Scientist: The target is an ArsC family reductase from Methylomonas: MQTHPIIVYGIKNCDSVKKARAWLDGRQLGYRFHDYRVDGLEPALLQQFIDKLGMDAVLNQRSSSWRQLGDEQKSDLTPEKTLQLMLSIPTLIKRPIVAIGDQLLIGFNPDQYAAML

The starting nanobody is: QVQLVESGGGLVQAGGSLRLSCGASGTIVGLAAAGWYRQASGKQRELVASIKLLDIIEYADSVKGRFTISRDNAKNTVYLQMNSLKPEDTAVYYCKATTLERGRPVAYWGQGTQVTVSS

Backbone model:
Amino acid sequence: MQTHPIIVYGIKNCDSVKKARAWLDGRQLGYRFHDYRVDGLEPALLQQFIDKLGMDAVLNQRSSSWRQLGDEQKSDLTPEKTLQLMLSIPTLIKRPIVAIGDQLLIGFNPDQYAAML
Amino acid sequence: QVQLVESGGGLVQAGGSLRLSCGASGTIVGLAAAGWYRQASGKQRELVASIKLLDIIEYADSVKGRFTISRDNAKNTVYLQMNSLKPEDTAVYYCKATTLERGRPVAYWGQGTQVTVSS
């Protein structure tokens, strides 16, 4: 039995999320999947991601959703405004974020996963 | 920056025991994995024992049944109990710690401690 719960946060159809889940499945490691769009995301949890990982890591500025934002939506961004944008547009949130107990791992890299899991 | 410090090495007769300790000089946040590696003269560094995030413990085949890795989370200390030591265990033993820093793994190595097993 695993000593720490694993939660995979992301969006179901994202390639990096699929790869992370396949890696865990291949190692027979149990996890819960939390889809930002389906299961929602509490503001406090997203703030926790930001506090631990940094806004620059959590905000996915390479997403098409980021590129489709107008200049007005991107102007005068405060941390609070950015948080609200990510809550309303979950594809702005980096994925996967993998929680292992109290610790967070961002992204998927099989060598990094193998070193720690 | 976190600095790892090994202790407990030295000279011991074959069949004897040593206990290595690895402590951190700074605050460790996000400890994900810890382990012991060794490097004998003229050889590559090899894994001896590790503890990973899911408390999975691995040992090199050459030390199974003789060495025991453990940790004390309250003291942020990792131990290697080495029993039934053999001359081929002679090496510099290194502590490694991997932390999750801003969600990404960062590895730290100690300076090493010499273990010499005399026949």

How does it sit?

Colleague: Numbering runs sequentially along each chain. CDR1 meets target Gln103 and Met116. CDR2 covers the target's two termini, while CDR3 lies along its Gln103 to Ile106 strand and final helix. All structures and binding effects here are computed estimates that experiments would have to confirm.

Scientist: What about Asp55→Thr with Arg102→Trp? Binder Asp55 hydrogen-bonds to target Thr3, and binder Arg102 engages target Leu53 and salt-bridges to Asp56.

Colleague: Predicted affinity falls sharply, and no reliable pose emerges. Losing either polar anchor could be responsible.

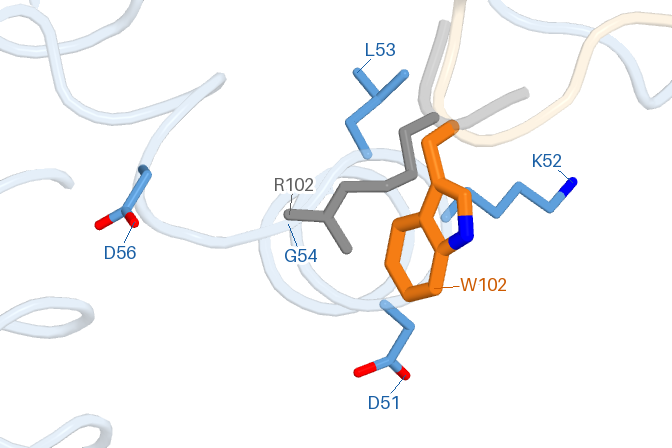
Arg102→Trp near target Leu53 and Asp56, with the old side chain gray, the new one orange and target residues blue. Dashes in these pictures mark polar contacts in a single prediction; the text goes by what most predictions agree on, which may be fewer bonds.

Scientist: And Leu31→Ile in CDR1, where the backbone hydrogen-bonds to target Gln103?

Colleague: It is predicted to be helpful and becomes the running best. Ile31 only grazes Gln103, while binder Pro105 gains packing against target Leu105. The contacts don't clearly explain the gain.

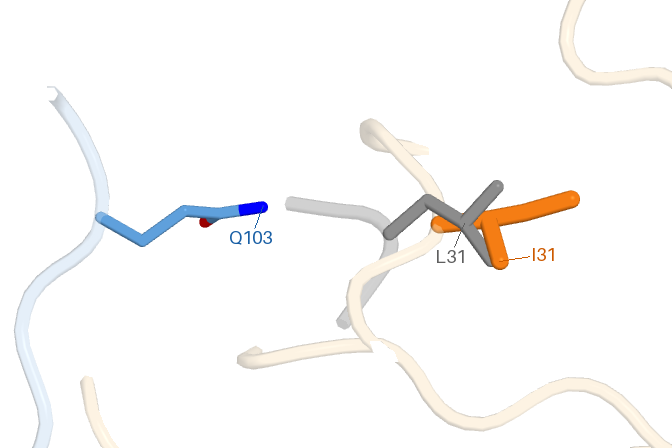
Leu31→Ile beside target Gln103.

Scientist: CDR3's Gly103 forms a backbone-to-backbone hydrogen bond with target Ile106. What does Gly103→Glu do?

Colleague: It is expected to hurt badly. The binder finds no dependable placement, perhaps because such close backbone pairing leaves little room for a side chain.

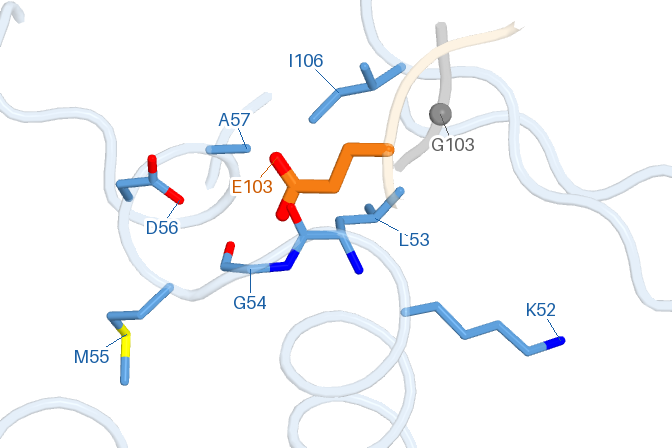
Gly103→Glu, overlaid on the earlier pose, near target Leu53, Asp56 and Ile106.

Scientist: Suppose Ile31→Arg comes with Thr98→Val. Ile31 skims target Gln103, and Thr98, in CDR3, rests on target Met116.

Colleague: Predicted affinity rises greatly, making this the running best. Arg31 hydrogen-bonds to Gln103 through both backbone and side chain, and Val98 stays on Met116, though binder Leu53 loses some packing. A polar partner for glutamine and a nonpolar one for methionine could each contribute.

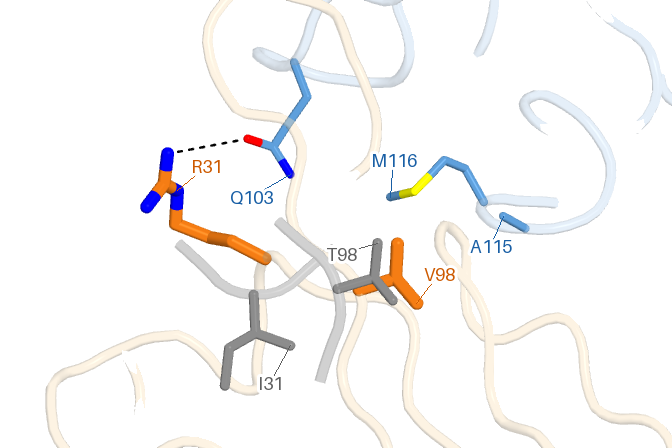
Ile31→Arg and Thr98→Val with target Gln103, Ala115 and Met116.

Scientist: How about Ile56→Leu with Gly103→Leu? CDR2's Ile56 lies against target Leu29 and Leu117, and Gly103 pairs with target Ile106.

Colleague: That is a much poorer predicted binder, with no settled pose. Crowding at binder position 103 is plausible, but the two mutations can't be separated here.

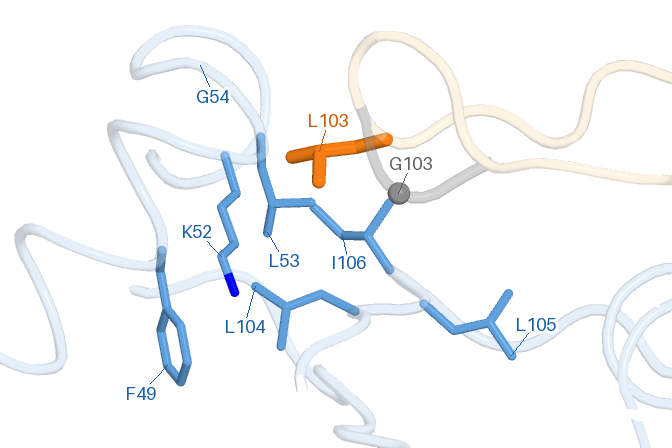
Gly103→Leu, overlaid on the earlier pose, near target Leu53, Leu105 and Ile106.

Scientist: Thr99 in CDR3 only brushes target Met116. What happens with Thr99→Pro?

Colleague: It is predicted to be very harmful. Pro99 still brushes Met116, and the loop gains contacts on the final helix, but binder Arg31 and Gly103 lose their backbone bonds to the strand. Proline's constrained backbone probably reshapes CDR3.

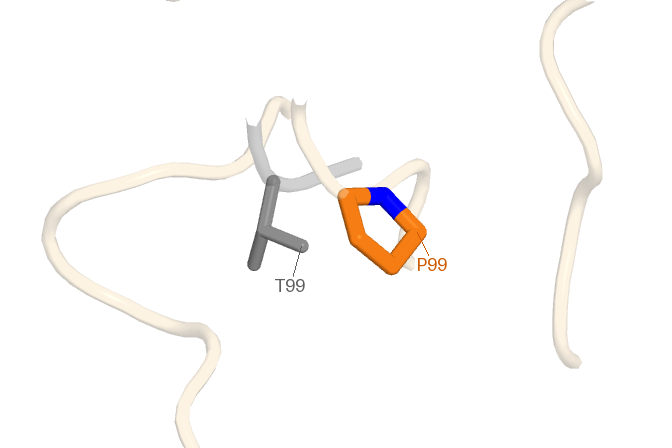
Thr99→Pro, with no target residue close enough to be drawn.

Scientist: Take Arg102→Gly with Pro105→Val. Arg102 bonds to target Leu53's backbone and Asp56, while Pro105 sits against target Leu105, Gln112 and Met116.

Colleague: The pair is expected to reduce affinity. Gly102 gives up both polar bonds, and Val105 keeps Gln112 and Met116 but loses Leu105. Either loss could matter, as could a floppier loop.

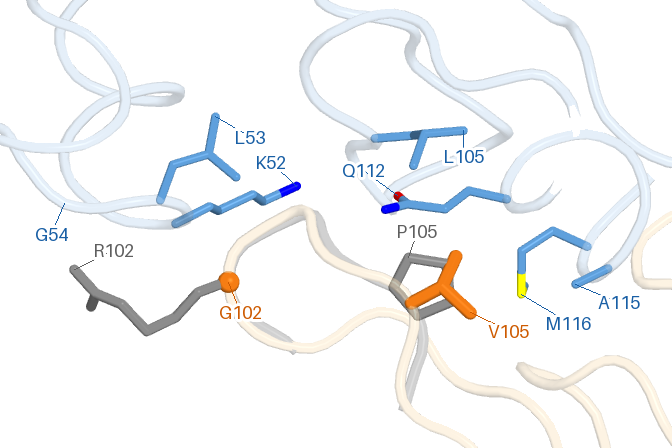
Arg102→Gly and Pro105→Val near target Leu53, Leu105, Gln112 and Met116.

Scientist: And Leu54→Gly with Val98→Ala? CDR2's Leu54 contacts target Ile6 and Ile100, and Val98 contacts target Met116.

Colleague: This is a better predicted binder and becomes the running best. Both smaller residues touch the target only lightly. However, binder Gly30 gains a backbone hydrogen bond to target His4, binder Leu53 packs against His4, and Arg31 forms a salt bridge with target Asp102. Less bulk may let the loops settle differently, though neither mutation can be credited alone.

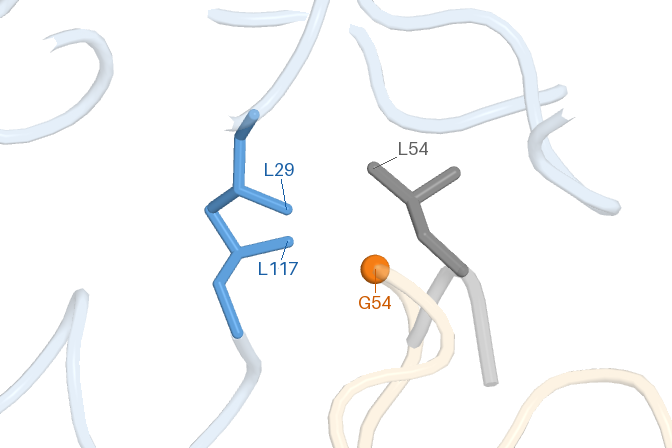
Leu54→Gly near target Leu29 and Leu117, with the old binder overlaid on the new pose.

Scientist: What of Ala33→Phe, where CDR1's alanine nestles against target Met116?

Colleague: Predicted affinity falls steeply. Phe33 merely grazes target Ala115, binder Lys52 leaves Met116, and Gly30's bond to target His4 disappears. The ring is probably too large for the space.

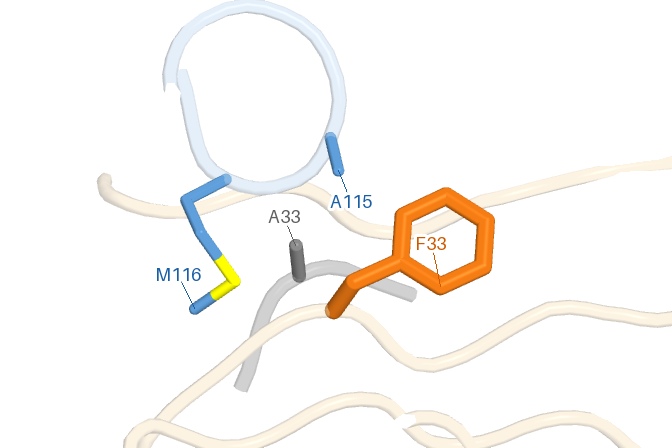
Ala33→Phe beside target Ala115 and Met116.

Scientist: Consider Arg102→Val with Pro105→Val. Arg102 now bonds just to target Leu53's backbone, and Pro105 covers target Gln112, Ala115 and Met116.

Colleague: They are expected to hurt considerably. Val105 keeps all three partners, but Val102 has no stable contact, and the binder's hold on target His4 slips. The missing arginine bond may matter, as may proline's rigidity.

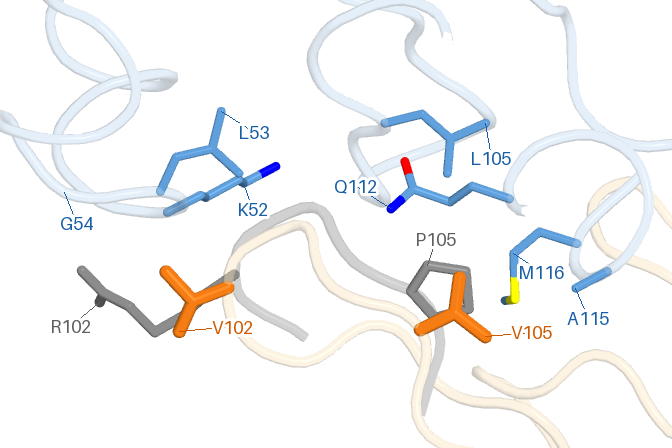
Arg102→Val and Pro105→Val near target Leu53, Gln112, Ala115 and Met116.

Scientist: What does Gly103→Ser do at the backbone pairing with target Ile106?

Colleague: It is predicted to be strongly harmful. Ser103 hydrogen-bonds to the backbones of target Leu104 and Ile106 and packs against Ile106, but the backbone-to-backbone bond is gone. The loop may need a geometry that glycine adopts most easily.

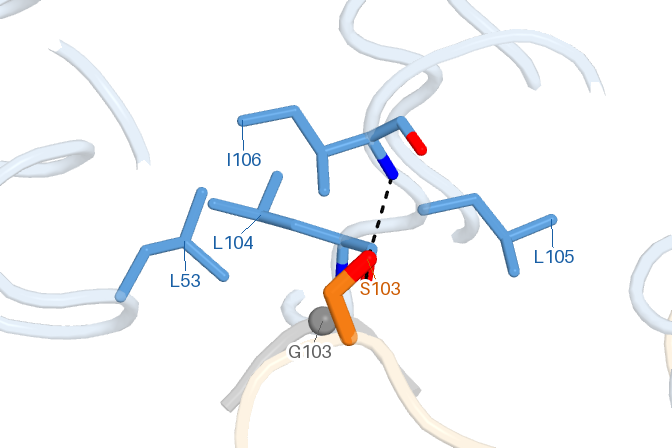
Gly103→Ser with target Leu104, Leu105 and Ile106.

Scientist: CDR3's Leu100 makes a backbone hydrogen bond to target Gln103 and packs against it, Leu104, Leu105 and Met116. How does Leu100→Phe fare?

Colleague: It is a far poorer predicted binder, with an uncertain pose. This largely hydrophobic site may be too tight for an aromatic ring.

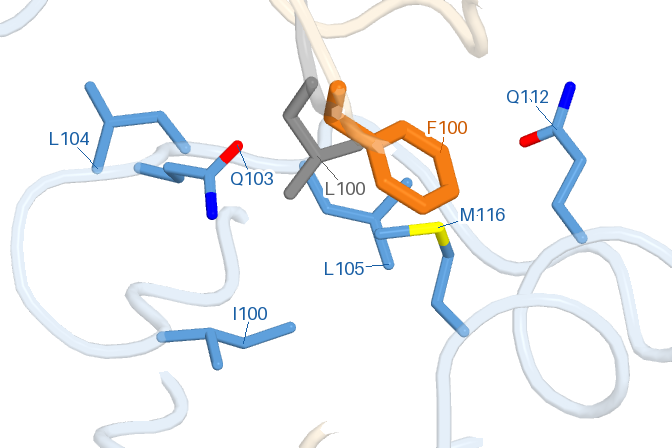
Leu100→Phe among target Gln103, Leu104, Leu105 and Met116.

Scientist: And Asp55→Ser with Gly103→Lys? Asp55 contacts target Gln2 and hydrogen-bonds to Thr3's side chain and backbone, while Gly103 pairs with target Ile106.

Colleague: Predicted affinity falls heavily, and no convincing complex forms. Replacing the glycine could be enough, so serine's effect is unknown.

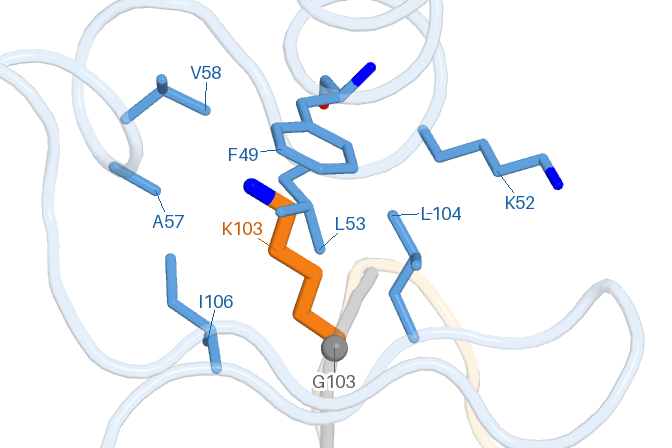
Gly103→Lys, overlaid on the earlier pose, near target Leu53, Leu104 and Ile106.

Scientist: What about Leu100→Ile, where the leucine lies between the target's strand and Met116?

Colleague: It is predicted to be harmless but no real improvement, so the running best keeps leucine. Ile100 retains the same contacts, and binder Ala98 gains packing on Met116. An aliphatic side chain of equal size seems to fit either way.

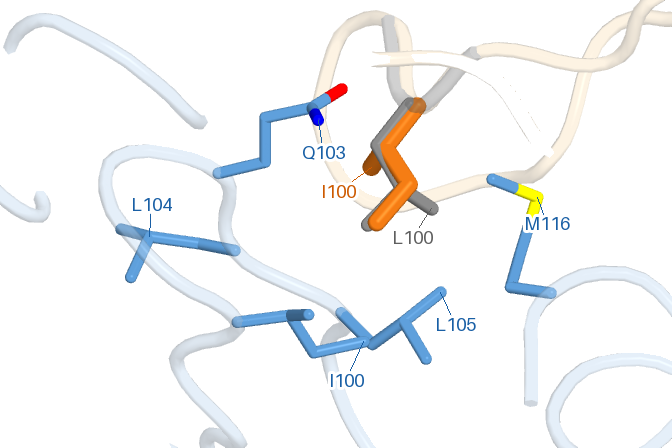
Leu100→Ile among target Gln103, Leu104, Leu105 and Met116.

Scientist: Suppose Arg102→Gln accompanies Pro105→Met, changing the residues that meet target Leu53's backbone and the final helix, respectively.

Colleague: That is expected to reduce affinity greatly. Gln102 hardly reaches target Lys52 and Leu53, Met105 keeps only target Met116, and Gly103 loses its bond to target Ile106. Together they seem to loosen CDR3 from the strand.

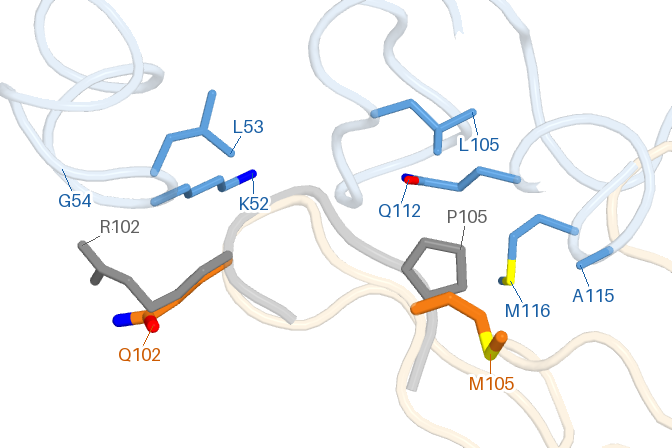
Arg102→Gln and Pro105→Met near target Lys52, Leu53, Gln112 and Met116.

Scientist: How about Gly103→Arg with Pro105→Asn? Gly103 pairs with target Ile106, and Pro105 rests on target Gln112, Ala115 and Met116.

Colleague: Predicted affinity falls a long way. The binder shifts, with Arg103 against target Ala57 and Asn105 touching only Gln112. Contacts with target His4 and Asp102 vanish too, suggesting that a disturbed CDR3 displaces the other loops.

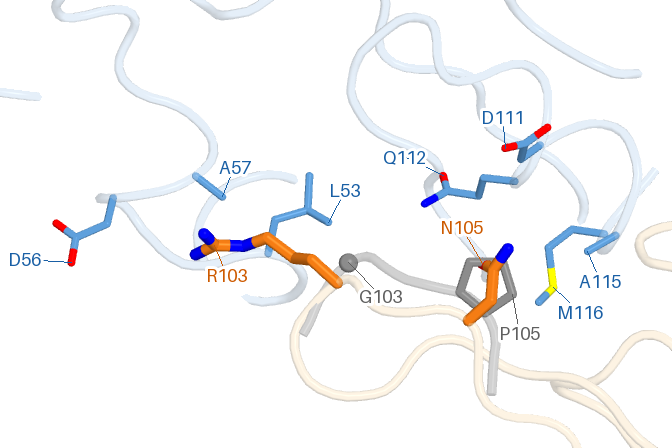
Gly103→Arg and Pro105→Asn near target Ala57, Gln112 and Met116, with the old binder overlaid on the new pose.

Scientist: The binder's own Leu53, in CDR2, contacts target His4, Ile100 and Met116, and pairs with Met116's backbone. What does Leu53→Val do?

Colleague: It is expected to hurt substantially. Val53 keeps all those partners, so the contacts don't explain it. The shorter side chain may fill the space less well.

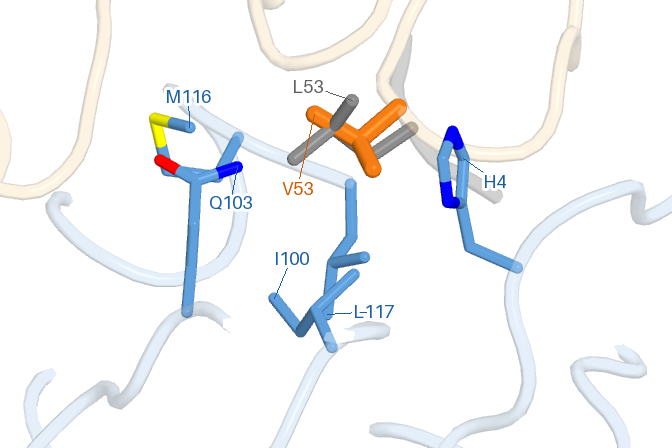
Leu53→Val with target His4, Ile100 and Met116.

Scientist: And Gly103→Leu by itself, at the pairing with target Ile106?

Colleague: It is predicted to be very harmful. Leu103 packs against Ile106, but its backbone bonds to target Gln112 instead, and CDR1 loses bonds to target His4, Asp102 and Gln103. Making room for a side chain apparently disturbs the wider interface.

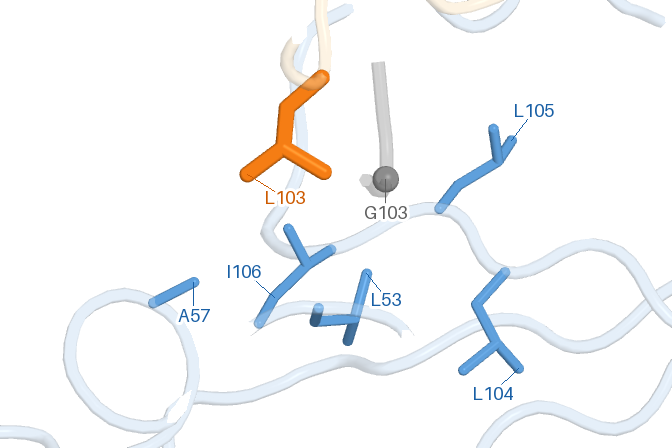
Gly103→Leu near target Leu53, Leu105 and Ile106.

Scientist: What about Leu100→Asp with Arg104→Pro? Leu100 packs between the strand and target Met116, and CDR3's Arg104 hydrogen-bonds to target Gln112 and Ile106's backbone.

Colleague: The variant is a much poorer predicted binder and has no trustworthy pose. Aspartate would put a charge in a hydrophobic site, and proline cannot donate hydrogen bonds. Either could account for it.

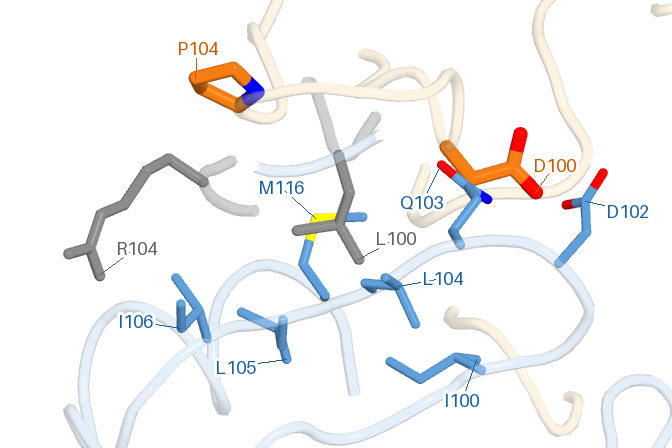
Leu100→Asp and Arg104→Pro, overlaid on the earlier pose, near target Leu105, Ile106 and Met116.

Scientist: Which design comes out best overall?

Colleague: The one carrying Leu31→Arg, Leu54→Gly and Thr98→Ala relative to the start. It is a far better predicted binder, with a confidently modelled interface: QVQLVESGGGLVQAGGSLRLSCGASGTIVGRAAAGWYRQASGKQRELVASIKLGDIIEYADSVKGRFTISRDNAKNTVYLQMNSLKPEDTAVYYCKAATLERGRPVAYWGQGTQVTVSS

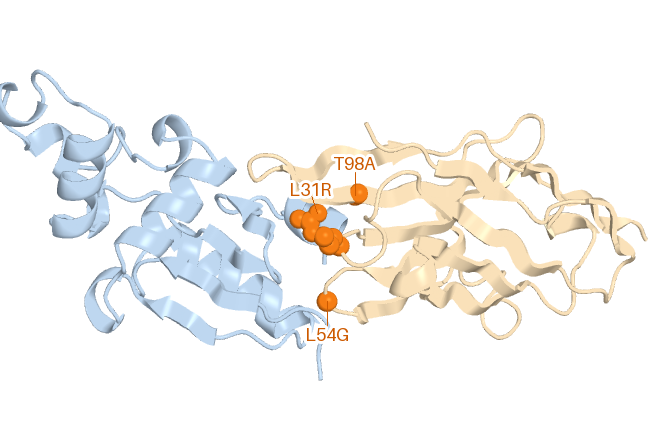
The final complex, with the target pale blue, the binder pale orange and side chains that differ from the start as orange spheres.

Scientist: So what does this target want from a binder?

Colleague: The predictions favor close-fitting nonpolar residues around target Met116: binder Ala33, Leu53, Pro105, and leucine or isoleucine at 100. Binder Gly103 should stay glycine to pair with target Ile106. Around these, the best design places Arg31 at target Asp102 and Gln103, Asp55 at Thr3, Arg102 at the target's Leu53 backbone, and Arg104 at Ile106 and Gln112, with small residues at binder positions 54 and 98. Support for those residues and for Pro105 comes from paired mutations, so it is less certain. In the binder, the predictions argue against any side chain at 103, phenylalanine at 33 or 100, valine at 53 and proline at 99.